User: The target is a halobacterial output domain-containing protein from Haloferax: MPAEKVPLSIAVVEAVADAQRLDPLNLPAPLTDAVDPDALDALFRNGTGHVSFDYCGNKVTAGADGSVEVTPLKEV
The starting antibody Fv is: VH: EVQLQQSGPELVKPGASVKMSCKASGYTFTDNAMHWVKQKPGQGLEWIGYILPKYGYAKYNEKFKGKATLTSDKSSSTAYMELSSLASEDSAVYYCARHDGGKPFAYWGQGTLVTVSA VL: NIMMTQSPSSLAVSAGEKVTMSCKSSQSLFHSESQKNYLAWYQQKPGQSPKLLIYWASTRASGVPDRFTGSGSGTDFTLTISSVQAEDLAVYYCHQNIKTNTFGGGTKLEIK

Predicted structure:
């Protein structure tokens, strides 16, 4: 099996899809509507940190370690 | 017009591997997942997995992990599936398929027949 | 895992008759945020690839005759052919894609 790390953009899409209980390919908007997926994949290089943005009605926090936290945005 | 052209039939021996292709045209290959579906003779359809050609990222039905390997070549707009350690239960027609927006599996290849025989 | 059960497994009817076939899922296919049921129907004629007929439970794909009607919601879905034609000889599959992809076992339609 490939041991390569999952690109952060894919990890974000999968985490948001899981939070919405929907297949990633059925999400209502592509990630590019919220952030540049290629920029996200290259953002941390070998460093530390995290980035937060809104996507598909959620606050998404993605870390350099590949972690993704998804929190539904409050209505209004 | 979207077209998915699959490679020809394969007759293979148990224990061998086979690699089949699905050449896409009529759209931007890297913008869409390419799915693979198995159909044993006279039987129903079973989803194998998909590849995202932009990333080379594949996701599998758990049943097919270790059996199927999905790859792609962006320069030729071609998706590939390799089946390993072939056995009689792997004899089937294998389709590639693609969504069209919200329309699941709107486009299908013509299928590749794999026959595993001693 | 979402299981999909189709019934009957086969049936035979005369041309012009109405046909109804059932598809049931082990979990709801209705997604409240999108207001859609992620249920599709495919027709597979002998020797051919599957062809998409219906998606989102009740929306006909382009070029599909209006004698094909999808209905149902949640876990119970129906495909109806209002006046069967000879060219409708096929196996019909339902398919869920709310989470991964699962096909039903198929309903084989024969024309007497």
């Amino acid at each position: 099996m490939p041991a390569e790390k999952v690109p952060l953009s894919i990890a974000v899409v999968e985490a948001v899809a899981d939070a919405q209980r929907l297949d990633p390919l059925n999400l209502p908007a592509p990630l590019t509507d919220a952030v540049d997926p290629d920029a996200l994949d290259a953002l941390f290089r070998n460093g530390t940190g995290h980035v937060s943005f809104d996507y598909c009605g959620n606050k998404v926090t993605a870390g350099a370690d590949g972690s993704v936290e998804v929190t539904p945005l409050k209505e209004v | 017009e979207v077209q998915l052209q699959q490679s020809g039939p394969e007759l293979v021996k148990p224990g061998a591997s086979v690699k089949m292709s699905c050449k896409a045209s009529g759209y931007t290959f890297t913008d869409n997942a390419m799915h693979w579906v198995k159909q044993k003779p006279g039987q129903g359809l079973e989803w194998i997995g998909y590849i995202l050609p932009k990333y080379g990222y594949a996701k599998y039905n758990e049943k097919f992990k270790g059996k199927a390997t999905l790859t792609s070549d962006k320069s030729s707009s071609t998706a590939y599936m390799e089946l390993s350690s072939l056995a009689s239960e792997d004899s089937a027609v294998y389709y590639c398929a693609r969504h069209d927006g919200g329309k699941p599996f709107a486009y299908w290849g013509q299928g590749t027949l794999v026959t595993v025989s001693a | 895992n979402i299981m999909m059960t189709q019934s009957p497994s086969s049936l035979a009817v005369s041309a012009g008759e109405k046909v109804t076939m059932s598809c049931k899922s082990s979990q709801s296919l209705f997604h409240s945020e999108s207001q859609k049921n992620y249920l599709a129907w495919y027709q597979q004629k002998p020797g051919q690839s599957p062809k998409l007929l219906i998606y989102w439970a009740s929306t006909r794909a382009s070029g599909v005759p209006d004698r094909f009607t999808g209905s149902g919601s949640g876990t119970d879905f129906t495909l109806t052919i209002s006046s069967v034609q000879a060219e409708d000889l096929a196996v019909y599959y339902c398919h869920q894609n709310i989470k991964t992809n699962t096909f039903g076992g198929g309903t084989k339609l024969e024309i007497k």
Where do they meet?

Expert: The antibody covers a target loop around L22 to N26, plus nearby helical residues including I10, E14 and D38. Light-chain CDR-L1 and CDR-L3 meet the loop, heavy-chain A33 and Y50 touch its L25, and CDR-H2 reaches the helices. Numbering runs sequentially along each chain. All structures and binding effects here are inferred by computation, not observed. Each mutant is compared with the template, the best design so far.

User: What happens with heavy-chain Y to P at position 57 and light-chain I to R at position 98?

Expert: Predicted binding is much weaker, and no reliable pose emerges. Y57 lies against target V6 and I10 and hydrogen-bonds to E14, a bond proline cannot make. I98 binds target D23 backbone to backbone, which arginine could also do, so losing the tyrosine is the likelier cause.

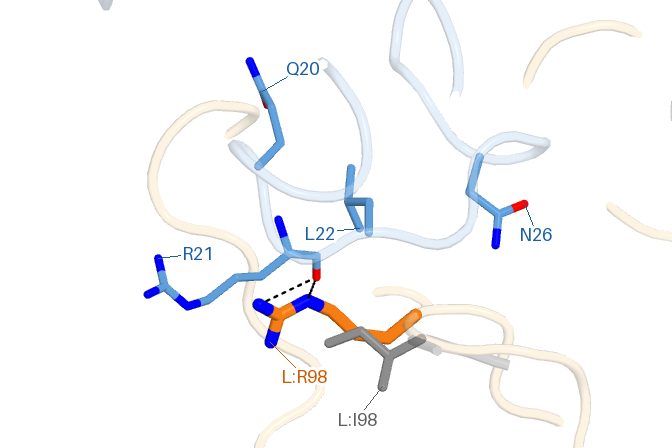
Light-chain I to R at position 98 near target L22 and N26, with the old side chain gray, the new one orange and the target blue. Each close-up shows one of several predicted models, with close polar atoms joined by dashes; some don't hold up in repeat predictions, and the text doesn't count them.

User: How about heavy-chain Y to S at 57 and K to R at 59, with light-chain E to Q at 33 and Y to W at 38?

Expert: This mutant badly underperforms in silico, and its placement is uncertain. K59 only grazes target E14 and E33 has no stable contact. Serine removes the ring at 57, while tryptophan may crowd target L22 and N26, where Y38 sits.

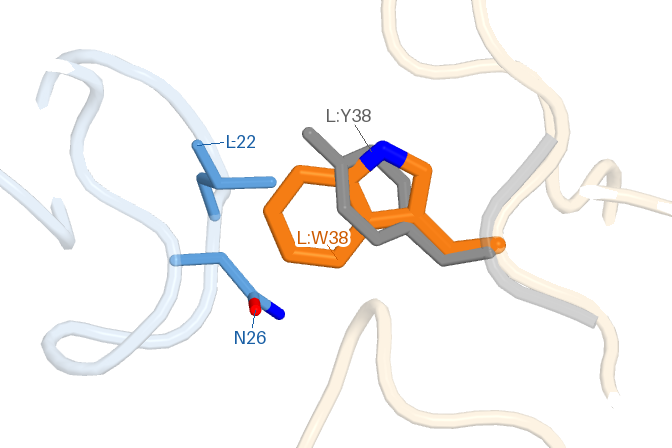
Light-chain Y to W at position 38, overlaid on the template's pose by target L22 and N26.

User: And light-chain Y to S at 38 with T to Y at 100?

Expert: Predicted affinity is far lower, with no dependable pose. Serine is probably too small to cover target L22 and N26. T100 bonds to target D23 through its backbone, which tyrosine could preserve.

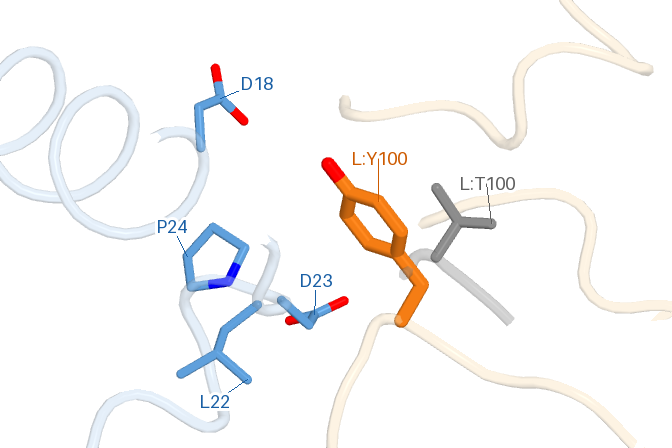
Light-chain T to Y at position 100 beside target D23 and P24.

User: What about heavy-chain Y to F at 50 and K to R at 54?

Expert: The pair is expected to hurt. Phenylalanine still rests on target L25, but arginine only brushes D38, where lysine forms a salt bridge. Keeping the charge apparently does not preserve the geometry, though the missing hydroxyl at 50 may also matter.

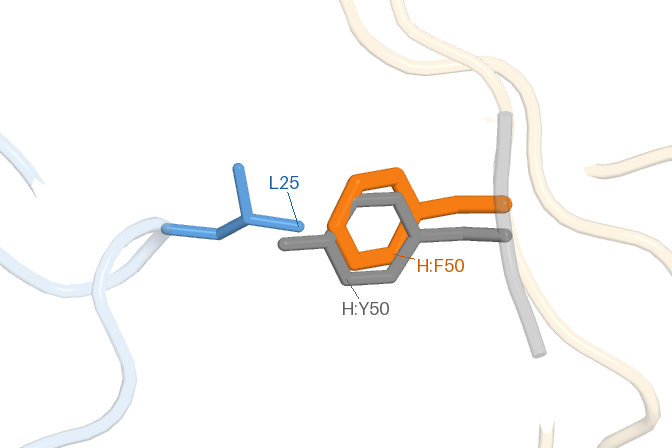
Heavy-chain Y to F at position 50 next to target L25.

User: Suppose the light chain takes I to W at 98 and T to M at 100?

Expert: It is predicted to bind far more weakly and has no convincing pose. Both original residues hold target D23 through their backbones. Bulkier side chains might displace this part of CDR-L3, but the contacts cannot confirm that.

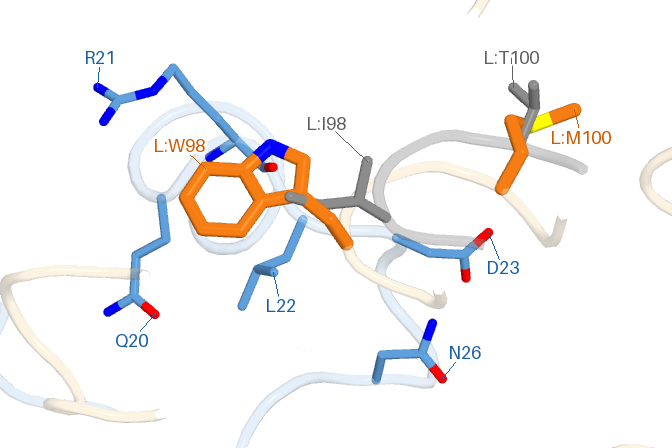
Light-chain I to W at position 98 and T to M at 100 around target L22 and D23.

User: And light-chain I to K at 98 with T to Y at 100?

Expert: Predicted binding is about the same, so the template stays. Both backbone bonds to target D23 survive, although heavy-chain A33 loses touch with L25. Since Y100 is tolerated here, serine at 38 looks the likelier problem in their earlier pairing.

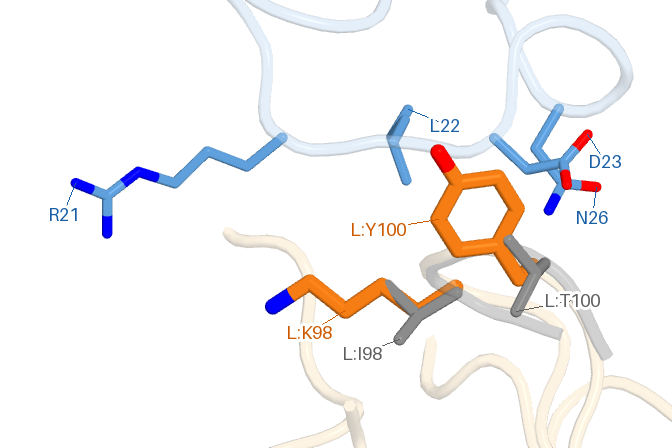
Light-chain I to K at position 98 and T to Y at 100 near target R21 and D23.

User: What comes of heavy-chain Y to V at 50 and K to N at 54, plus light-chain Y to F at 38 and T to H at 100?

Expert: Predicted affinity drops sharply, and the complex cannot be placed with confidence. Valine offers target L25 less surface, and neutral asparagine cannot form the D38 salt bridge. The light-chain mutations, facing L22, N26 and D23, cannot be judged separately.

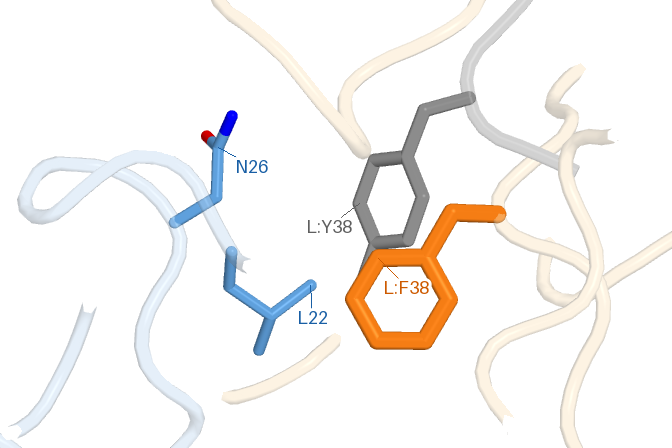
Light-chain Y to F at position 38 beside target L22 and N26.

User: How does heavy-chain H to Y at 35 fare with light-chain N to Q at 97?

Expert: It underperforms in silico. Position 35 shifts from grazing target L25 to grazing D23, while Q97 keeps the backbone bond to N26 and adds contact with D23. Heavy-chain H99 gains L25, but Y50 loses it, and light-chain T100 loses its D23 bond. The larger residues may nudge the loop out of place.

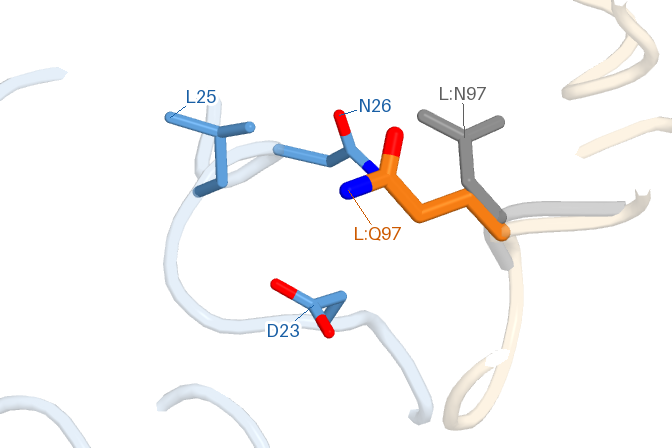
Light-chain N to Q at position 97 among target D23, L25 and N26.

User: What about light-chain S to V at 34 and N to Y at 97?

Expert: Predicted binding is stronger, and this becomes the template. Serine has no lasting contact, whereas valine meets target P28, a plausible nonpolar match. Y97 retains the backbone bond to N26. Light-chain Y38 gains a bond to the N26 backbone, I98 reaches L22, and heavy-chain Y55 reaches P7, though A33 leaves L25. Either mutation could contribute.

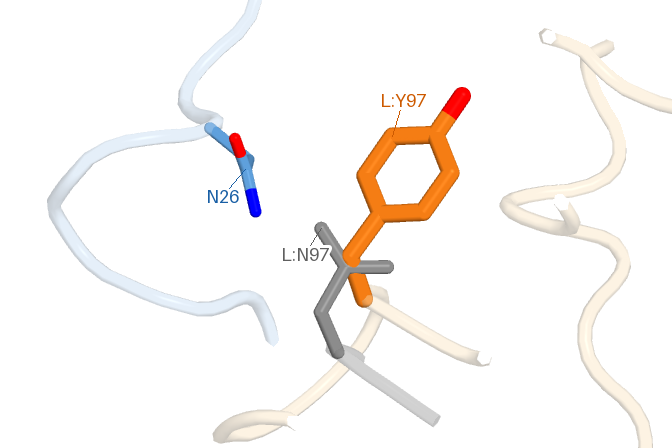
Light-chain N to Y at position 97 beside target N26.

User: Next, heavy-chain K to L at 54, with light-chain H to N at 31, E to Y at 33 and I to Y at 98?

Expert: These are expected to hurt greatly, and no trustworthy pose results. Leucine cannot pair with the charge of target D38. The others alter residues holding Q20, L22 and D23, including E33, which hydrogen-bonds to Q20 in this template, so the cause may be shared.

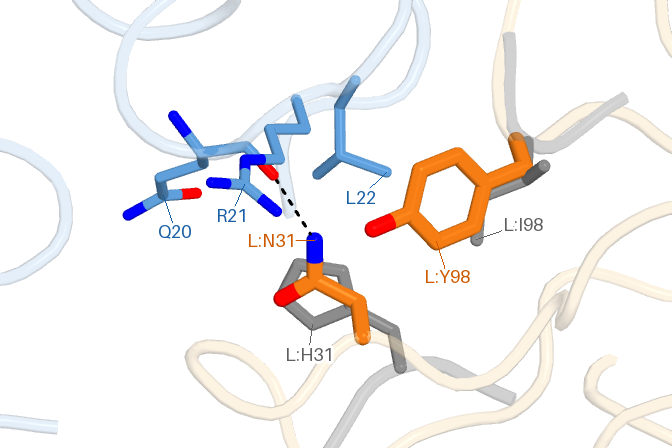
Light-chain I to Y at position 98 and H to N at 31 near target Q20 and L22.

User: And light-chain H to N at 31 with Y to S at 97?

Expert: Predicted affinity is lower. Like histidine, N31 bonds to the target Q20 backbone and touches L22, and S97 keeps the N26 bond. Heavy-chain A33 regains L25 while L52 loses I10. The contacts explain little, though the ring at 97 may support neighbouring loops.

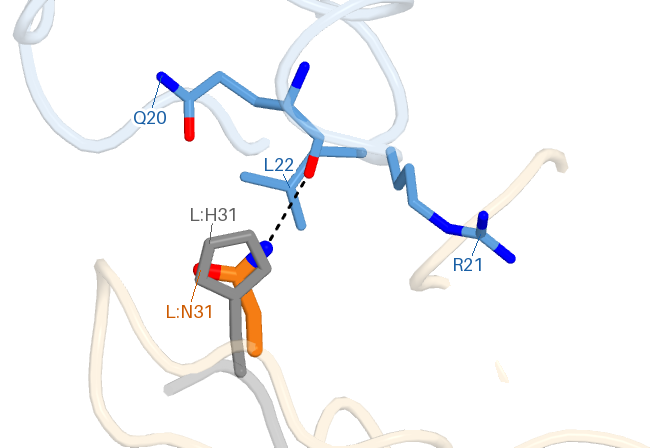
Light-chain H to N at position 31 alongside target Q20, R21 and L22.

User: What of heavy-chain Y to L at 50 and L to I at 52, with light-chain E to R at 33 and Y to D at 97?

Expert: Predicted binding is far weaker, with the pose unresolved. Aromatic rings disappear beside target L25 and N26, and aspartate brings a charge that may be costly to bury. The residues facing I10 and Q20 change too, so no single cause stands out.

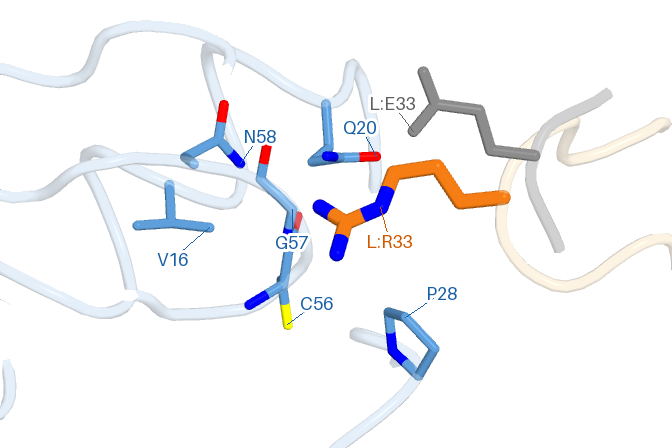
Light-chain E to R at position 33, overlaid on the template's pose near target Q20 and P28.

User: How about heavy-chain G to M at 101, with light-chain H to N at 31, E to H at 33 and K to L at 99?

Expert: This mutant outperforms the template in silico and replaces it. Methionine reaches target A29 and P30, where glycine has no steady contact. L99 settles against L22, whereas lysine only skims D23. H33 trades a hydrogen bond to Q20 for packing, and N31 keeps its predecessor's contacts. Heavy-chain A33 returns to L25, and H99 both touches it and bonds to its backbone. Broader nonpolar coverage is a reasonable explanation.

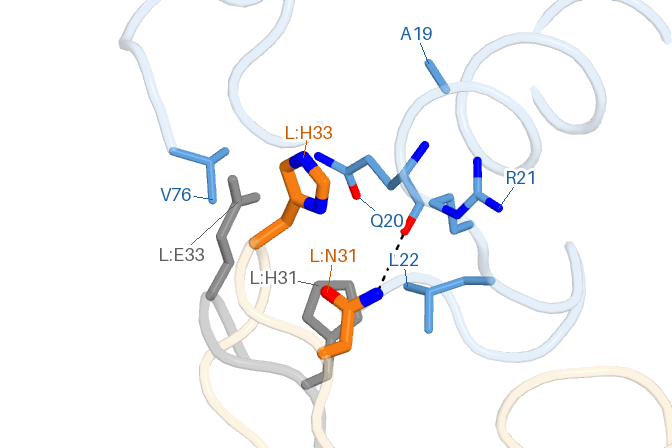
Light-chain H to N at position 31 and E to H at 33 near target Q20 and L22.

User: What follows from heavy-chain A to I at 33, Y to R at 50 and K to E at 54, with light-chain V to S at 34?

Expert: It is predicted to bind much more weakly, without a credible pose. Glutamate would repel target D38, arginine puts charge beside nonpolar L25, and isoleucine may crowd that leucine. Serine also removes the valine covering P28.

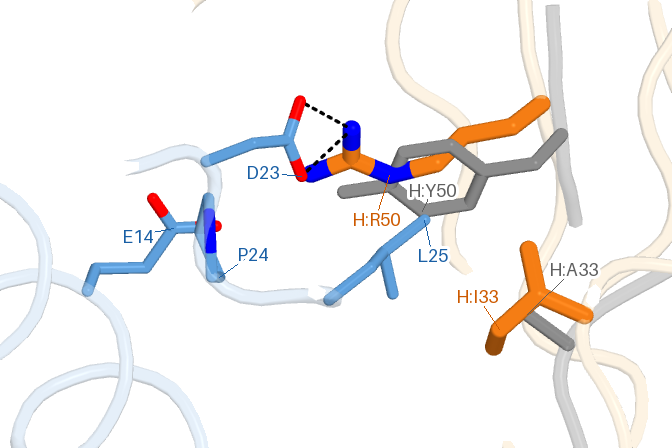
Heavy-chain Y to R at position 50 and A to I at 33 around target L25.

User: And light-chain N to E at 31, H to T at 33, I to F at 98 and T to N at 100?

Expert: Predicted affinity is much lower. F98 and N100 keep the backbone bonds to target D23, and F98 and E31 still touch L22. However, E31 loses the bond to the Q20 backbone, and T33 contacts P28 instead of Q20. Letting go of Q20 may be costly; charged glutamate cannot donate a hydrogen bond as asparagine or histidine can.

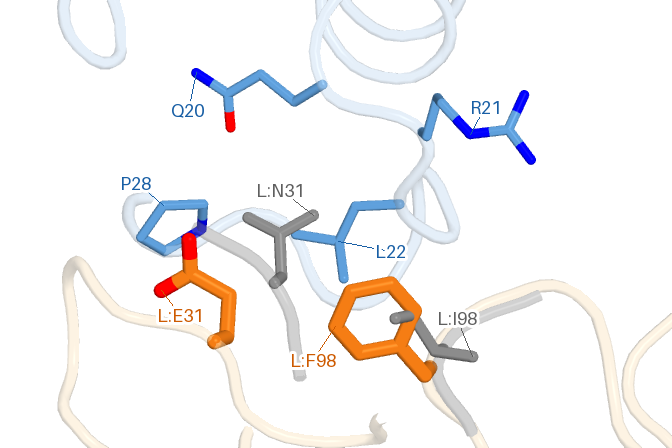
Light-chain I to F at position 98 and N to E at 31 near target Q20 and L22.

User: What about heavy-chain M to G at 101, with light-chain H to E at 33, V to S at 34 and L to Q at 99?

Expert: The combination is expected to hurt. E33 still touches target Q20, but G101 and S34 give up the contacts along P28 to P30, and Q99 meets R21 instead of L22. Heavy-chain H99 also loses L25 and N26. This supports the value of nonpolar coverage without singling out a position.

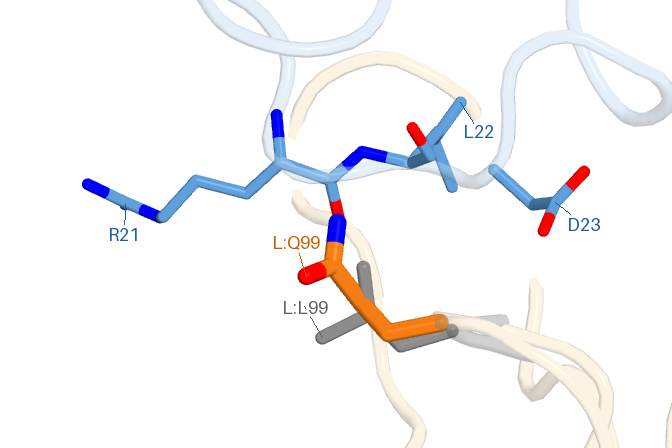
Light-chain L to Q at position 99 by target R21, L22 and D23.

User: Then heavy-chain A to D at 33, L to D at 52 and Y to M at 55, with light-chain I to N at 98?

Expert: It underperforms severely in silico, and no clear pose forms. The aspartates replace nonpolar residues near target L25 and I10, on an already acidic protein. Methionine removes a ring lying on P7 and I10 and a hydrogen bond to S9, while asparagine suits L22 less well.

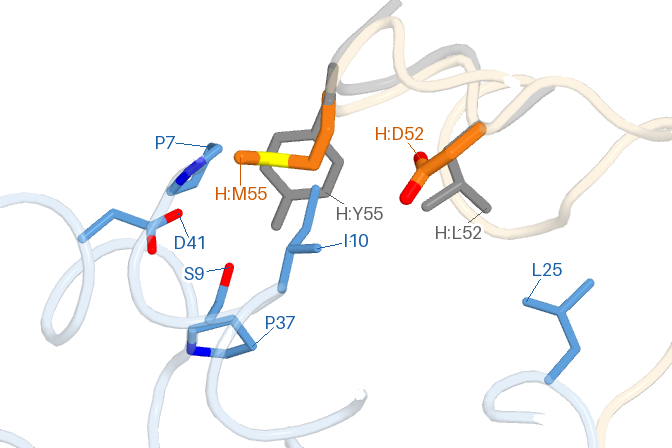
Heavy-chain Y to M at position 55 and L to D at 52, overlaid on the template's pose near target P7, S9 and I10.

User: And heavy-chain A to P at 33 with light-chain Y to F at 38?

Expert: This mutant is predicted to bind more tightly and becomes the template. Proline keeps the contact with target L25 and may stiffen CDR-H1. F38 still covers L22 and N26 but lacks tyrosine's bond to the N26 backbone, suggesting the ring matters more than the hydroxyl. Light-chain N31 gains a bond to the R21 backbone. Neither mutation can be credited alone.

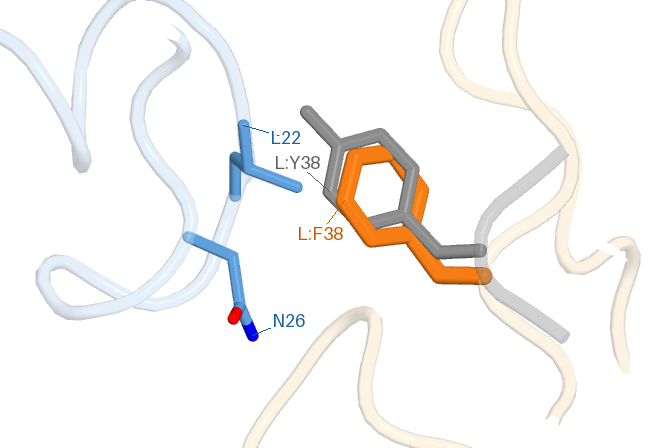
Light-chain Y to F at position 38 against target L22 and N26.

User: Which design is best overall?

Expert: That last mutant, whose predicted binding is far stronger than the starting antibody's, though confidence in its interface is only moderate: VH: EVQLQQSGPELVKPGASVKMSCKASGYTFTDNPMHWVKQKPGQGLEWIGYILPKYGYAKYNEKFKGKATLTSDKSSSTAYMELSSLASEDSAVYYCARHDMGKPFAYWGQGTLVTVSA VL: NIMMTQSPSSLAVSAGEKVTMSCKSSQSLFNSHVQKNFLAWYQQKPGQSPKLLIYWASTRASGVPDRFTGSGSGTDFTLTISSVQAEDLAVYYCHQYILTNTFGGGTKLEIK

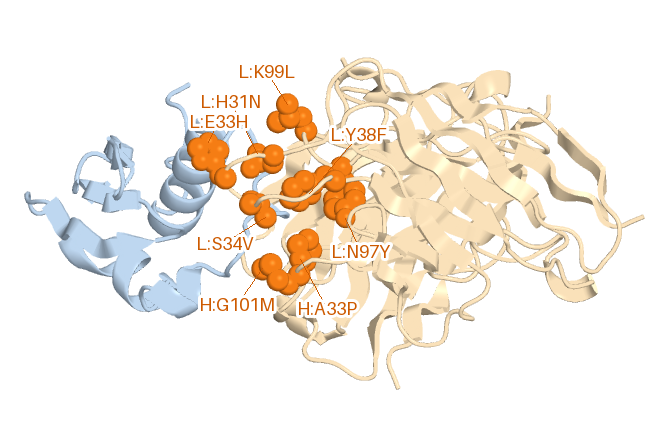
The final complex, with the target pale blue, the antibody pale orange and side chains that differ from the start as orange spheres.

User: So what does this target want from a binder?

Expert: The predictions favor nonpolar cover for its loop: heavy-chain P33 and Y50 on L25, light-chain F38 and L99 on L22, light-chain V34 on P28, and heavy-chain M101 on P30. Hydrogen bonds anchor that cover. They come from a donor at light-chain 31 to the Q20 backbone, from heavy-chain H99 to L25 and N26, and from the backbone of light-chain Y97 to N26 and of 98 and 100 to D23. Those last positions tolerate some side-chain changes, though not all.

Beside the loop, the predictions favor heavy-chain tyrosines at 55 and 57, which cover I10 and bond to S9 and E14, and lysines at 54 and 59, paired with D38 and E14. They disfavor mutants that replace K54, strip these aromatic rings, put charge beside L25 or release Q20. Because every mutant combines mutations, these preferences remain inferences.